Researcher: The target is a DUF3168 domain-containing protein from Alphaproteobacteria, possibly just one domain of it: MNPADHSLQLRQAVVAHLRSVPAVTAIVAANRIYGRRVPDNPTWPFIRYGVPDTRPYEATGQGGSDSAITVHAFARGPDEGACATLAAAIVEALSADQLPLESGLGLVSLDWQRTQVLEDGDESTDYHAIIEFSVVTTG

The starting design is this minibinder: SLEEALLKIVAENPDLAVEVLEIADKSDDPQALANKIYEKLVEVTTAEEFFKKADAVVKKDPKLAVKYYRLEGALEDVEESQ

The two are predicted to dock like this:
């Protein structure tokens, strides 16, 4: 049975995919979609990949991962509208069960779980969406 | 060996990284070999070079762009682990 922890490959794939989707990049340029560290004082709007929660997945004869991942969207506006619009674009980009993975990995499922939009920090114009997906991969 | 050949190719020709990795995927331990290729690549190029490649082709060949963006992410992971 192959090693089953796909969390890094999944991050790489999700970030790469979002950077390739025009509906997303029309709102957030590819260089503001972060897989790791967000720079100090980032330009808004921006997206970052969250820290995953990954556990083993086992199907007959195959090893894999069952990951709870988050994508974080940050946008400013007079209300949550801009941030919610960006979050919806992200959900659409990841809701077609179409996430290209590197050779050797298979996508078993990709399911949107929830979106929560919050005021971010001290500013009444700053909004933060937490978008959660459940992802099962094999390899 | 295949490993020695692929590492030499990518060290001398980092622009062939996607092709080299696709060959490595057919080896006995694809992930272990891919990780060695990433480690060699960060000695001769940067993750940013592959971001530029992806960005240059994303409109006309989005599938290739995704391969370059994924490679960029893999190289960033190696750079940060060192």
């Amino acid at each position: 049975m192959n090693p089953a922890d796909h969390s890094l490959q999944l991050r790489q794939a999700v970030v790469a995919h979002l950077r390739s989707v025009p509906a997303v990049t029309a709102i957030v340029a590819a260089n503001r979609i972060y897989g790791r560290r967000v720079p100090d004082n980032p330009t808004w709007p921006f997206i970052r990949y969250g820290v995953p929660d990954t556990r083993p997945y086992e199907a007959t004869g195959q090893g894999g991962s069952d990951s709870a991942i988050t994508v974080h969207a940050f946008a400013r506006g007079p209300d949550e509208g801009a941030c919610a619009t960006l979050a919806a674009a992200i959900v659409e980009a990841l809701s077609a069960d179409q996430l290209p993975l590197e050779s050797g990995l298979g996508l078993v499922s990709l399911d949107w779980q929830r979106t929560q939009v919050l005021e971010d920090g001290d500013e009444s114009t700053d909004y933060h969406a937490i978008i959660e997906f459940s992802v099962v991969t094999t390899g | 060996s295949l490993e020695e050949a692929l590492l030499k190719i990518v060290a001398e020709n980092p622009d062939l990284a996607v092709e080299v990795l696709e060959i490595a995927d057919k080896s006995d331990d694809p992930q272990a070999l891919a990780n060695k290729i990433y480690e060699k690549l960060v000695e001769v190029t940067t993750a940013e070079e592959f971001f530029k490649k992806a960005d240059a082709v994303v409109k006309k060949d989005p599938k290739l762009a995704v391969k370059y963006y994924r490679l960029e992410g893999a190289l960033e992971d190696v750079e940060e682990s060192q």

How does it sit?

Modeller: Mostly along its fifth helix. There, binder V66 rests against target P100, Y69 against A16 and R19, and R70 against Q12, A13, A16 and E102. Further along, binder E72 forms a salt bridge with target R19, D77 with R11 and R36, and E80 with R37. From helix 4, binder F51 meets target R19, A30 and N31, and V58 meets S20, while D25 in helix 2 touches target S103.

Every structure and change in binding here is computed, not measured. Each mutant is compared with the template, the best design so far.

Researcher: What does D77->W do to the binder?

Modeller: It is predicted to impair binding severely. The aspartate bridges target R11 and R36 and hydrogen-bonds to Q12, whereas the tryptophan mutant has no reliable placement. A bulky, neutral ring probably cannot satisfy those arginines.

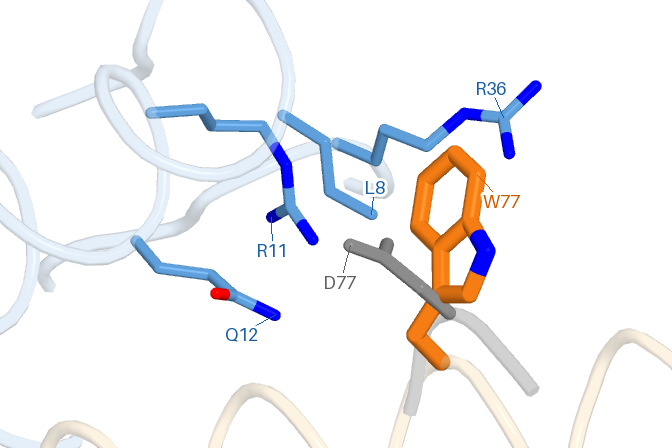
Binder D77->W near target L8, R11, Q12 and R36, with the old side chain gray, the new one orange and target residues blue. Only one of the repeated predictions is pictured each time, with dashes for its possible hydrogen bonds; the text counts only contacts that most of the models share.

Researcher: And F51->I together with D77->K?

Modeller: The pair is predicted to impair binding greatly, and leaves the pose uncertain. Isoleucine removes the ring lying against target R19, A30 and N31, and lysine brings positive charge toward R11 and R36. Either could be responsible.

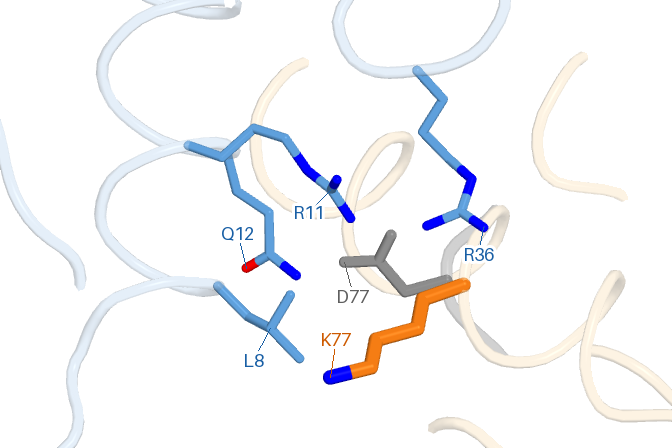
Binder D77->K, laid onto the template's pose, with target L8, R11, Q12 and R36.

Researcher: What about A74->K, in helix 5?

Modeller: That is predicted to impair binding. The alanine only grazes target Q12, yet with lysine no dependable pose emerges. There may be little room for a long side chain.

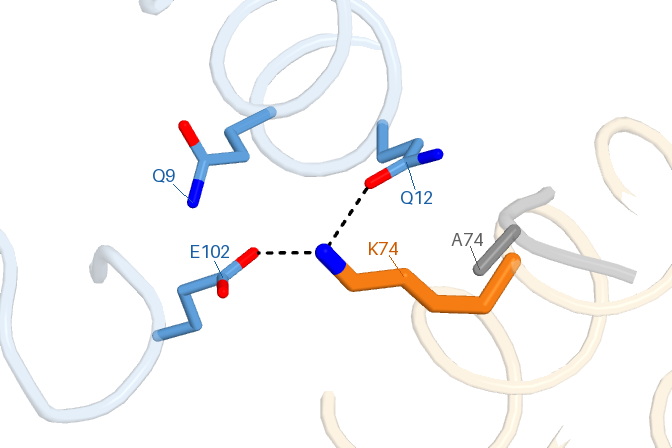
Binder A74->K with target Q9, Q12 and E102.

Researcher: How does the uncharged A74->M fare?

Modeller: It is predicted to impair binding sharply, again without a settled pose. Since charged and neutral replacements both lose, I suspect size is the problem beside target Q12.

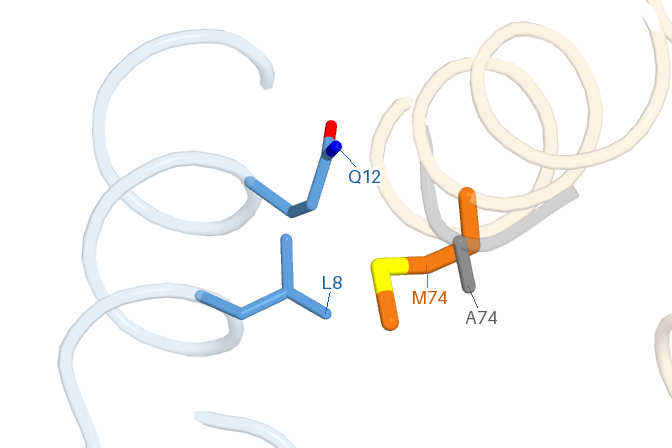
Binder A74->M with target L8 and Q12.

Researcher: What happens with D29->N, in a binder loop?

Modeller: This mutation is predicted to improve binding. The aspartate makes no lasting contact, and the asparagine just brushes target M1. So light a touch hardly explains the gain, though shedding a negative charge might contribute. N29 enters the template.

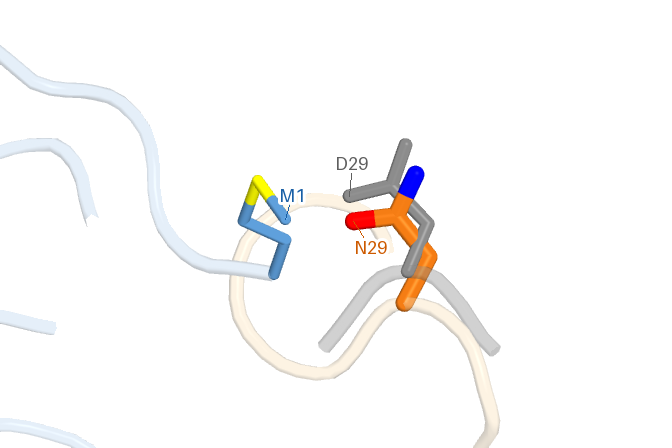
Binder D29->N with target M1.

Researcher: And L16->K, in another loop?

Modeller: It is predicted to impair binding. Neither side chain stays in touch with the target, so contacts offer no explanation. The leucine may help support the binder's own fold.

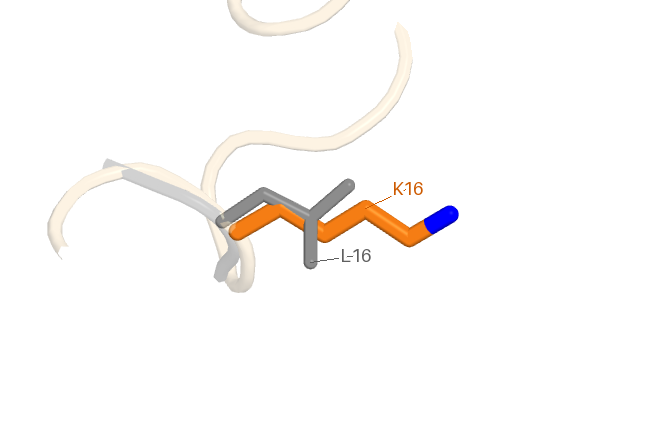
Binder L16->K, with no target residue near enough to draw.

Researcher: What does D77->N give?

Modeller: A mutant predicted to impair binding heavily, with no trustworthy pose. Asparagine has nearly the aspartate's shape and can still hydrogen-bond, but cannot form salt bridges with target R11 and R36. That points to the charge itself.

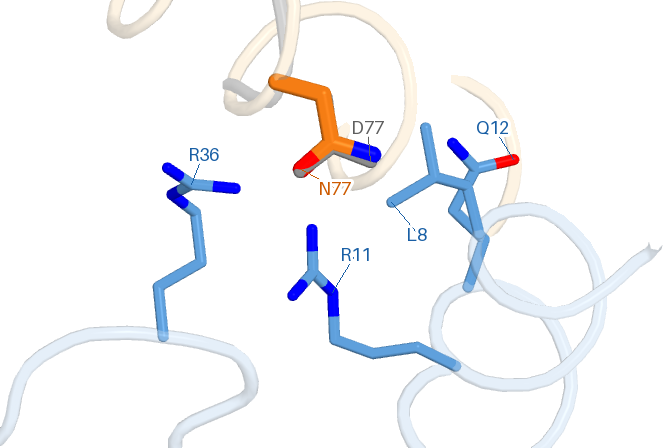
Binder D77->N, laid onto the template's pose, with target L8, R11, Q12 and R36.

Researcher: How about Y69->I?

Modeller: It is predicted to impair binding greatly. The tyrosine lies against target A16 and R19, while the mutant cannot be placed with confidence. A shorter, branched side chain probably cannot cover the same surface as a flat ring.

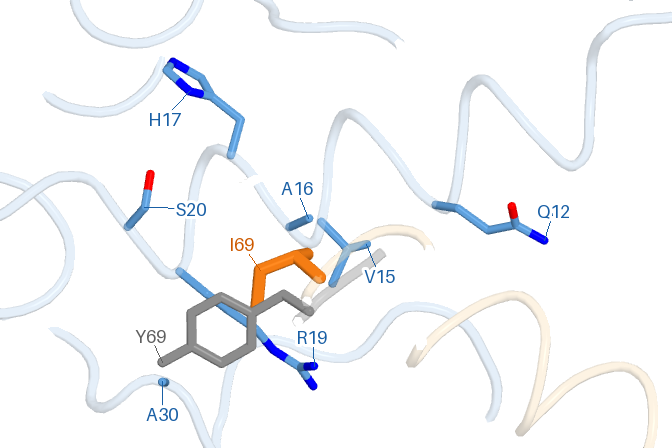
Binder Y69->I, laid onto the template's pose, with target Q12, V15, A16, H17, R19, S20 and A30.

Researcher: And next door, R70->Y?

Modeller: That mutation is predicted to impair binding severely, and the pose becomes doubtful. The arginine runs past target A13 and A16 to the acidic E102. A rigid, neutral ring presumably matches neither that path nor that charge.

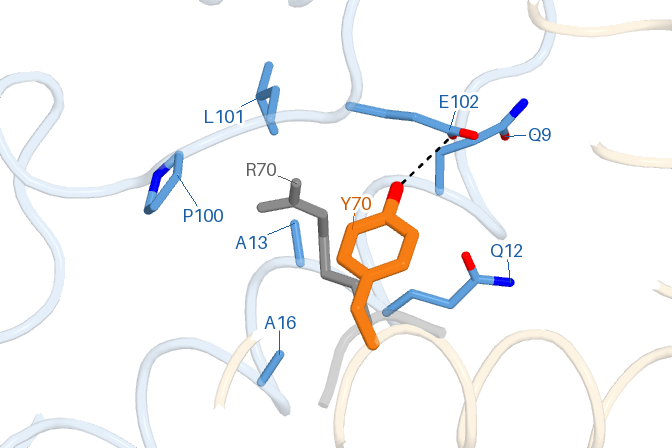
Binder R70->Y with target Q9, Q12, A13, A16, P100, L101 and E102.

Researcher: What comes of V66->L?

Modeller: It is predicted to impair binding sharply. Valine nestles against target P100, and with leucine no clear pose appears. Both are hydrophobic, so the extra length or different branching seems to spoil a close fit.

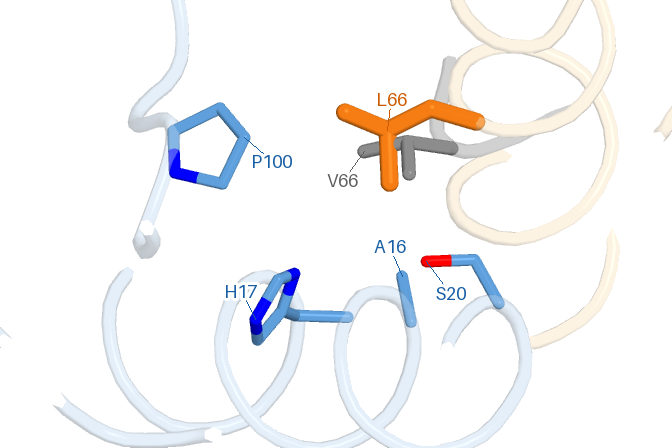
Binder V66->L with target A16, H17, S20 and P100.

Researcher: What about Y69->K?

Modeller: Lysine too is predicted to impair binding heavily, leaving the placement unresolved. Like isoleucine, it lacks the broad face that tyrosine offers target A16 and R19, and its charge may also repel that arginine.

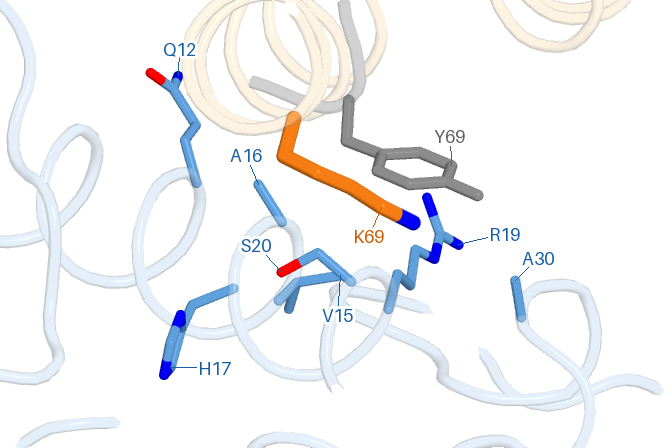
Binder Y69->K, laid onto the template's pose, with target Q12, V15, A16, H17, R19, S20 and A30.

Researcher: And E72->N, in the same helix?

Modeller: This one is predicted to improve binding greatly. The glutamate's salt bridge with target R19 becomes a hydrogen bond from asparagine. That swap alone does not account for the gain, but a shorter, neutral partner may suit an arginine already flanked by binder F51 and Y69. The template now carries N72 as well as N29.

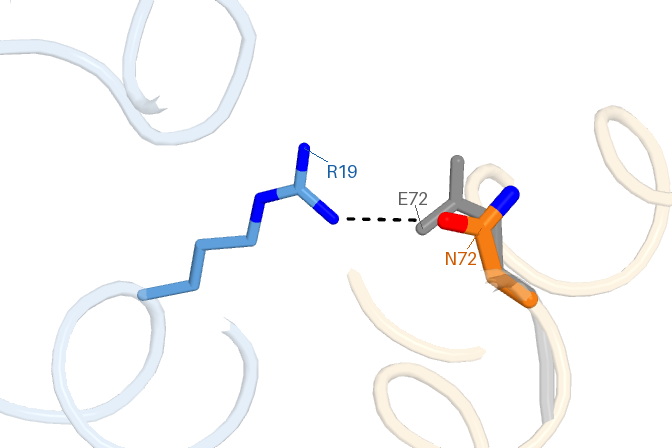
Binder E72->N with target R19.

Researcher: What does E80->K do?

Modeller: It is predicted to impair binding severely. The glutamate leans on target R36 and pairs with R37, while the lysine keeps only a glancing contact with R37. Those arginines likely repel it.

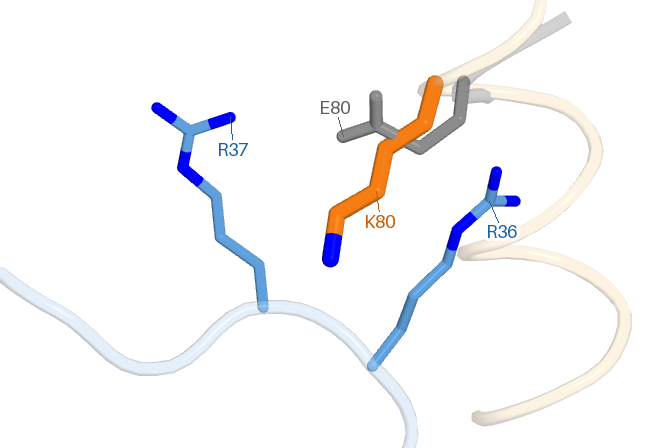
Binder E80->K with target R36 and R37.

Researcher: How does D77->L fare?

Modeller: It is predicted to impair binding sharply, with no credible pose. Leucine can neither pair with target R11 and R36 nor hydrogen-bond to Q12. Every replacement tried here removes the negative charge, the likeliest common cause.

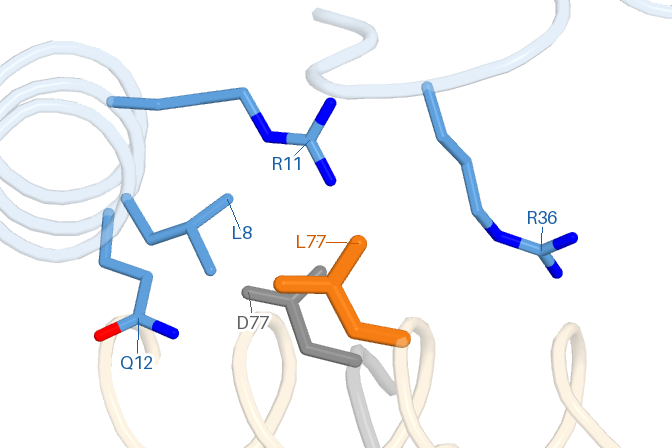
Binder D77->L with target L8, R11, Q12 and R36.

Researcher: What about D25->H combined with R70->L?

Modeller: Together they are predicted to impair binding. Where the aspartate touches target S103, the histidine also reaches E102 and hydrogen-bonds to the S103 backbone. Binder Y38 gains a hydrogen bond to target E102 too. Leucine at 70 meets target Q12, A13 and A16 but loses the arginine's contact with E102. That loss may outweigh the additions, though the two mutations cannot be judged separately.

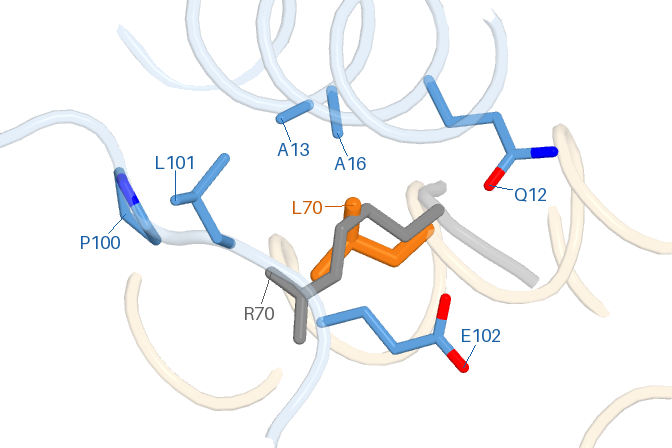
Binder R70->L with target Q12, A13, A16, P100, L101 and E102.

Researcher: And R70->N with E76->R?

Modeller: This combination is predicted to impair binding greatly, and its pose is unreliable. Asparagine is probably too short to span target A13, A16 and E102. At binder position 76, a glutamate skimming target R36 becomes a like charge. Both could contribute.

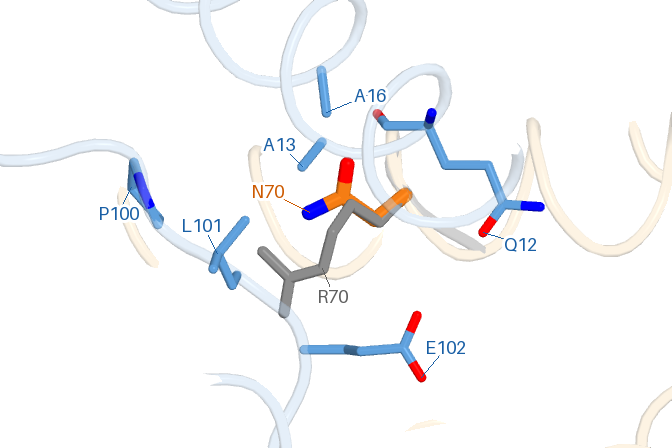
Binder R70->N, laid onto the template's pose, with target Q12, A13, A16, P100, L101 and E102.

Researcher: What does R70->M do on its own?

Modeller: It is predicted to impair binding. Methionine keeps the contacts with target A13 and A16 and reaches L101, but gives up E102. A flexible, nonpolar chain seems able to mimic arginine's stem without replacing its charged tip.

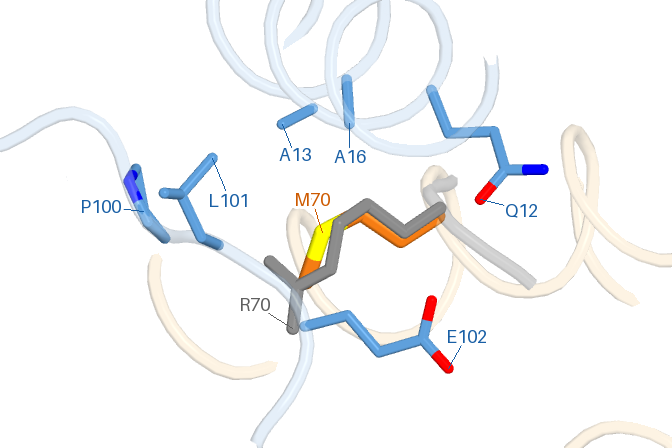
Binder R70->M with target Q12, A13, A16, P100, L101 and E102.

Researcher: How about Y38->K in helix 3, with T46->P in a loop?

Modeller: The pair is predicted to improve binding. The tyrosine has no persistent target contact, whereas the lysine forms a salt bridge with target E102. Position 46 stays clear of the target either way, though proline may stiffen the loop. Meanwhile binder Y69 gains target A30, and binder R70 lets go of A16. The salt bridge is a plausible cause, but neither mutation is tested alone. Both join the template.

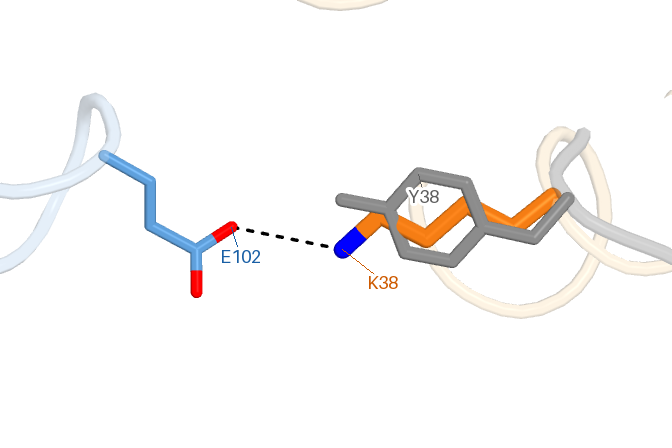
Binder Y38->K with target E102.

Researcher: And Y69->L?

Modeller: It is predicted to impair binding heavily. The tyrosine now covers target A16, R19 and A30, and the leucine mutant finds no convincing pose. As with isoleucine and lysine, the missing ring looks responsible, although the hydroxyl could also matter.

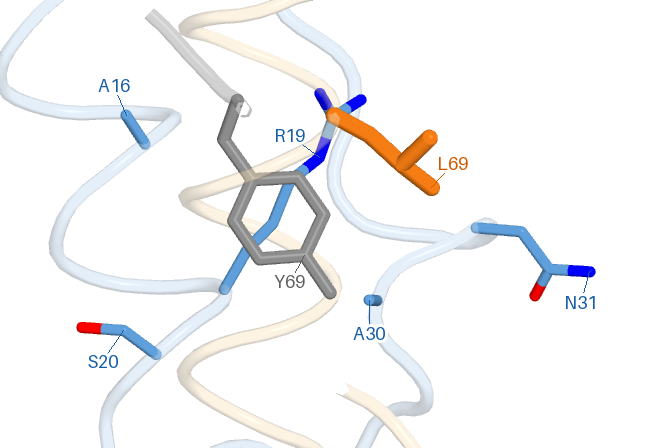
Binder Y69->L, laid onto the template's pose, with target A16, R19, S20, A30 and N31.

Researcher: Which design comes out best overall?

Modeller: The one carrying D29->N, Y38->K, T46->P and E72->N. It is predicted to bind far better than the start, with a confidently modelled interface: SLEEALLKIVAENPDLAVEVLEIADKSDNPQALANKIKEKLVEVTPAEEFFKKADAVVKKDPKLAVKYYRLNGALEDVEESQ

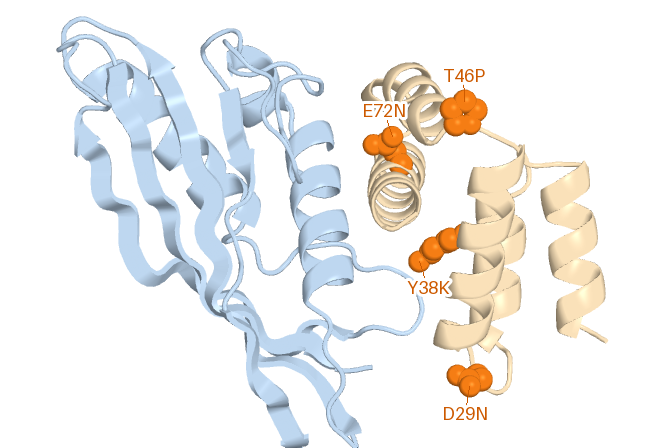
The final complex, with the target pale blue, the binder pale orange and side chains that differ from the start as orange spheres.

Researcher: So what does this target want from a binder?

Modeller: The predictions favor a closely fitted helix with charges matched to each patch. Binder D77 is the clearest case: it needs its negative charge opposite target R11 and R36, and even asparagine is no substitute. Nearby, binder position 80 prefers glutamate to lysine. Target R19 differs, doing better with a neutral asparagine at binder position 72 than with glutamate.

Target E102 appears to welcome positive partners, namely binder R70 and probably K38. Between these charged patches, the predictions favor tyrosine at binder position 69, over target A16, R19 and A30, a compact valine at 66 against target P100, and a small alanine at 74 beside target Q12. Binder D25, F51 and V58 complete the interface, but none is varied alone.

They disfavor positive charge facing the target's R11, R36 and R37, longer side chains at binder 66 or 74, and the loss of the ring at 69 or the arginine at 70. Away from the main interface, they favor keeping binder L16 and adopting N29, for reasons the contacts leave open.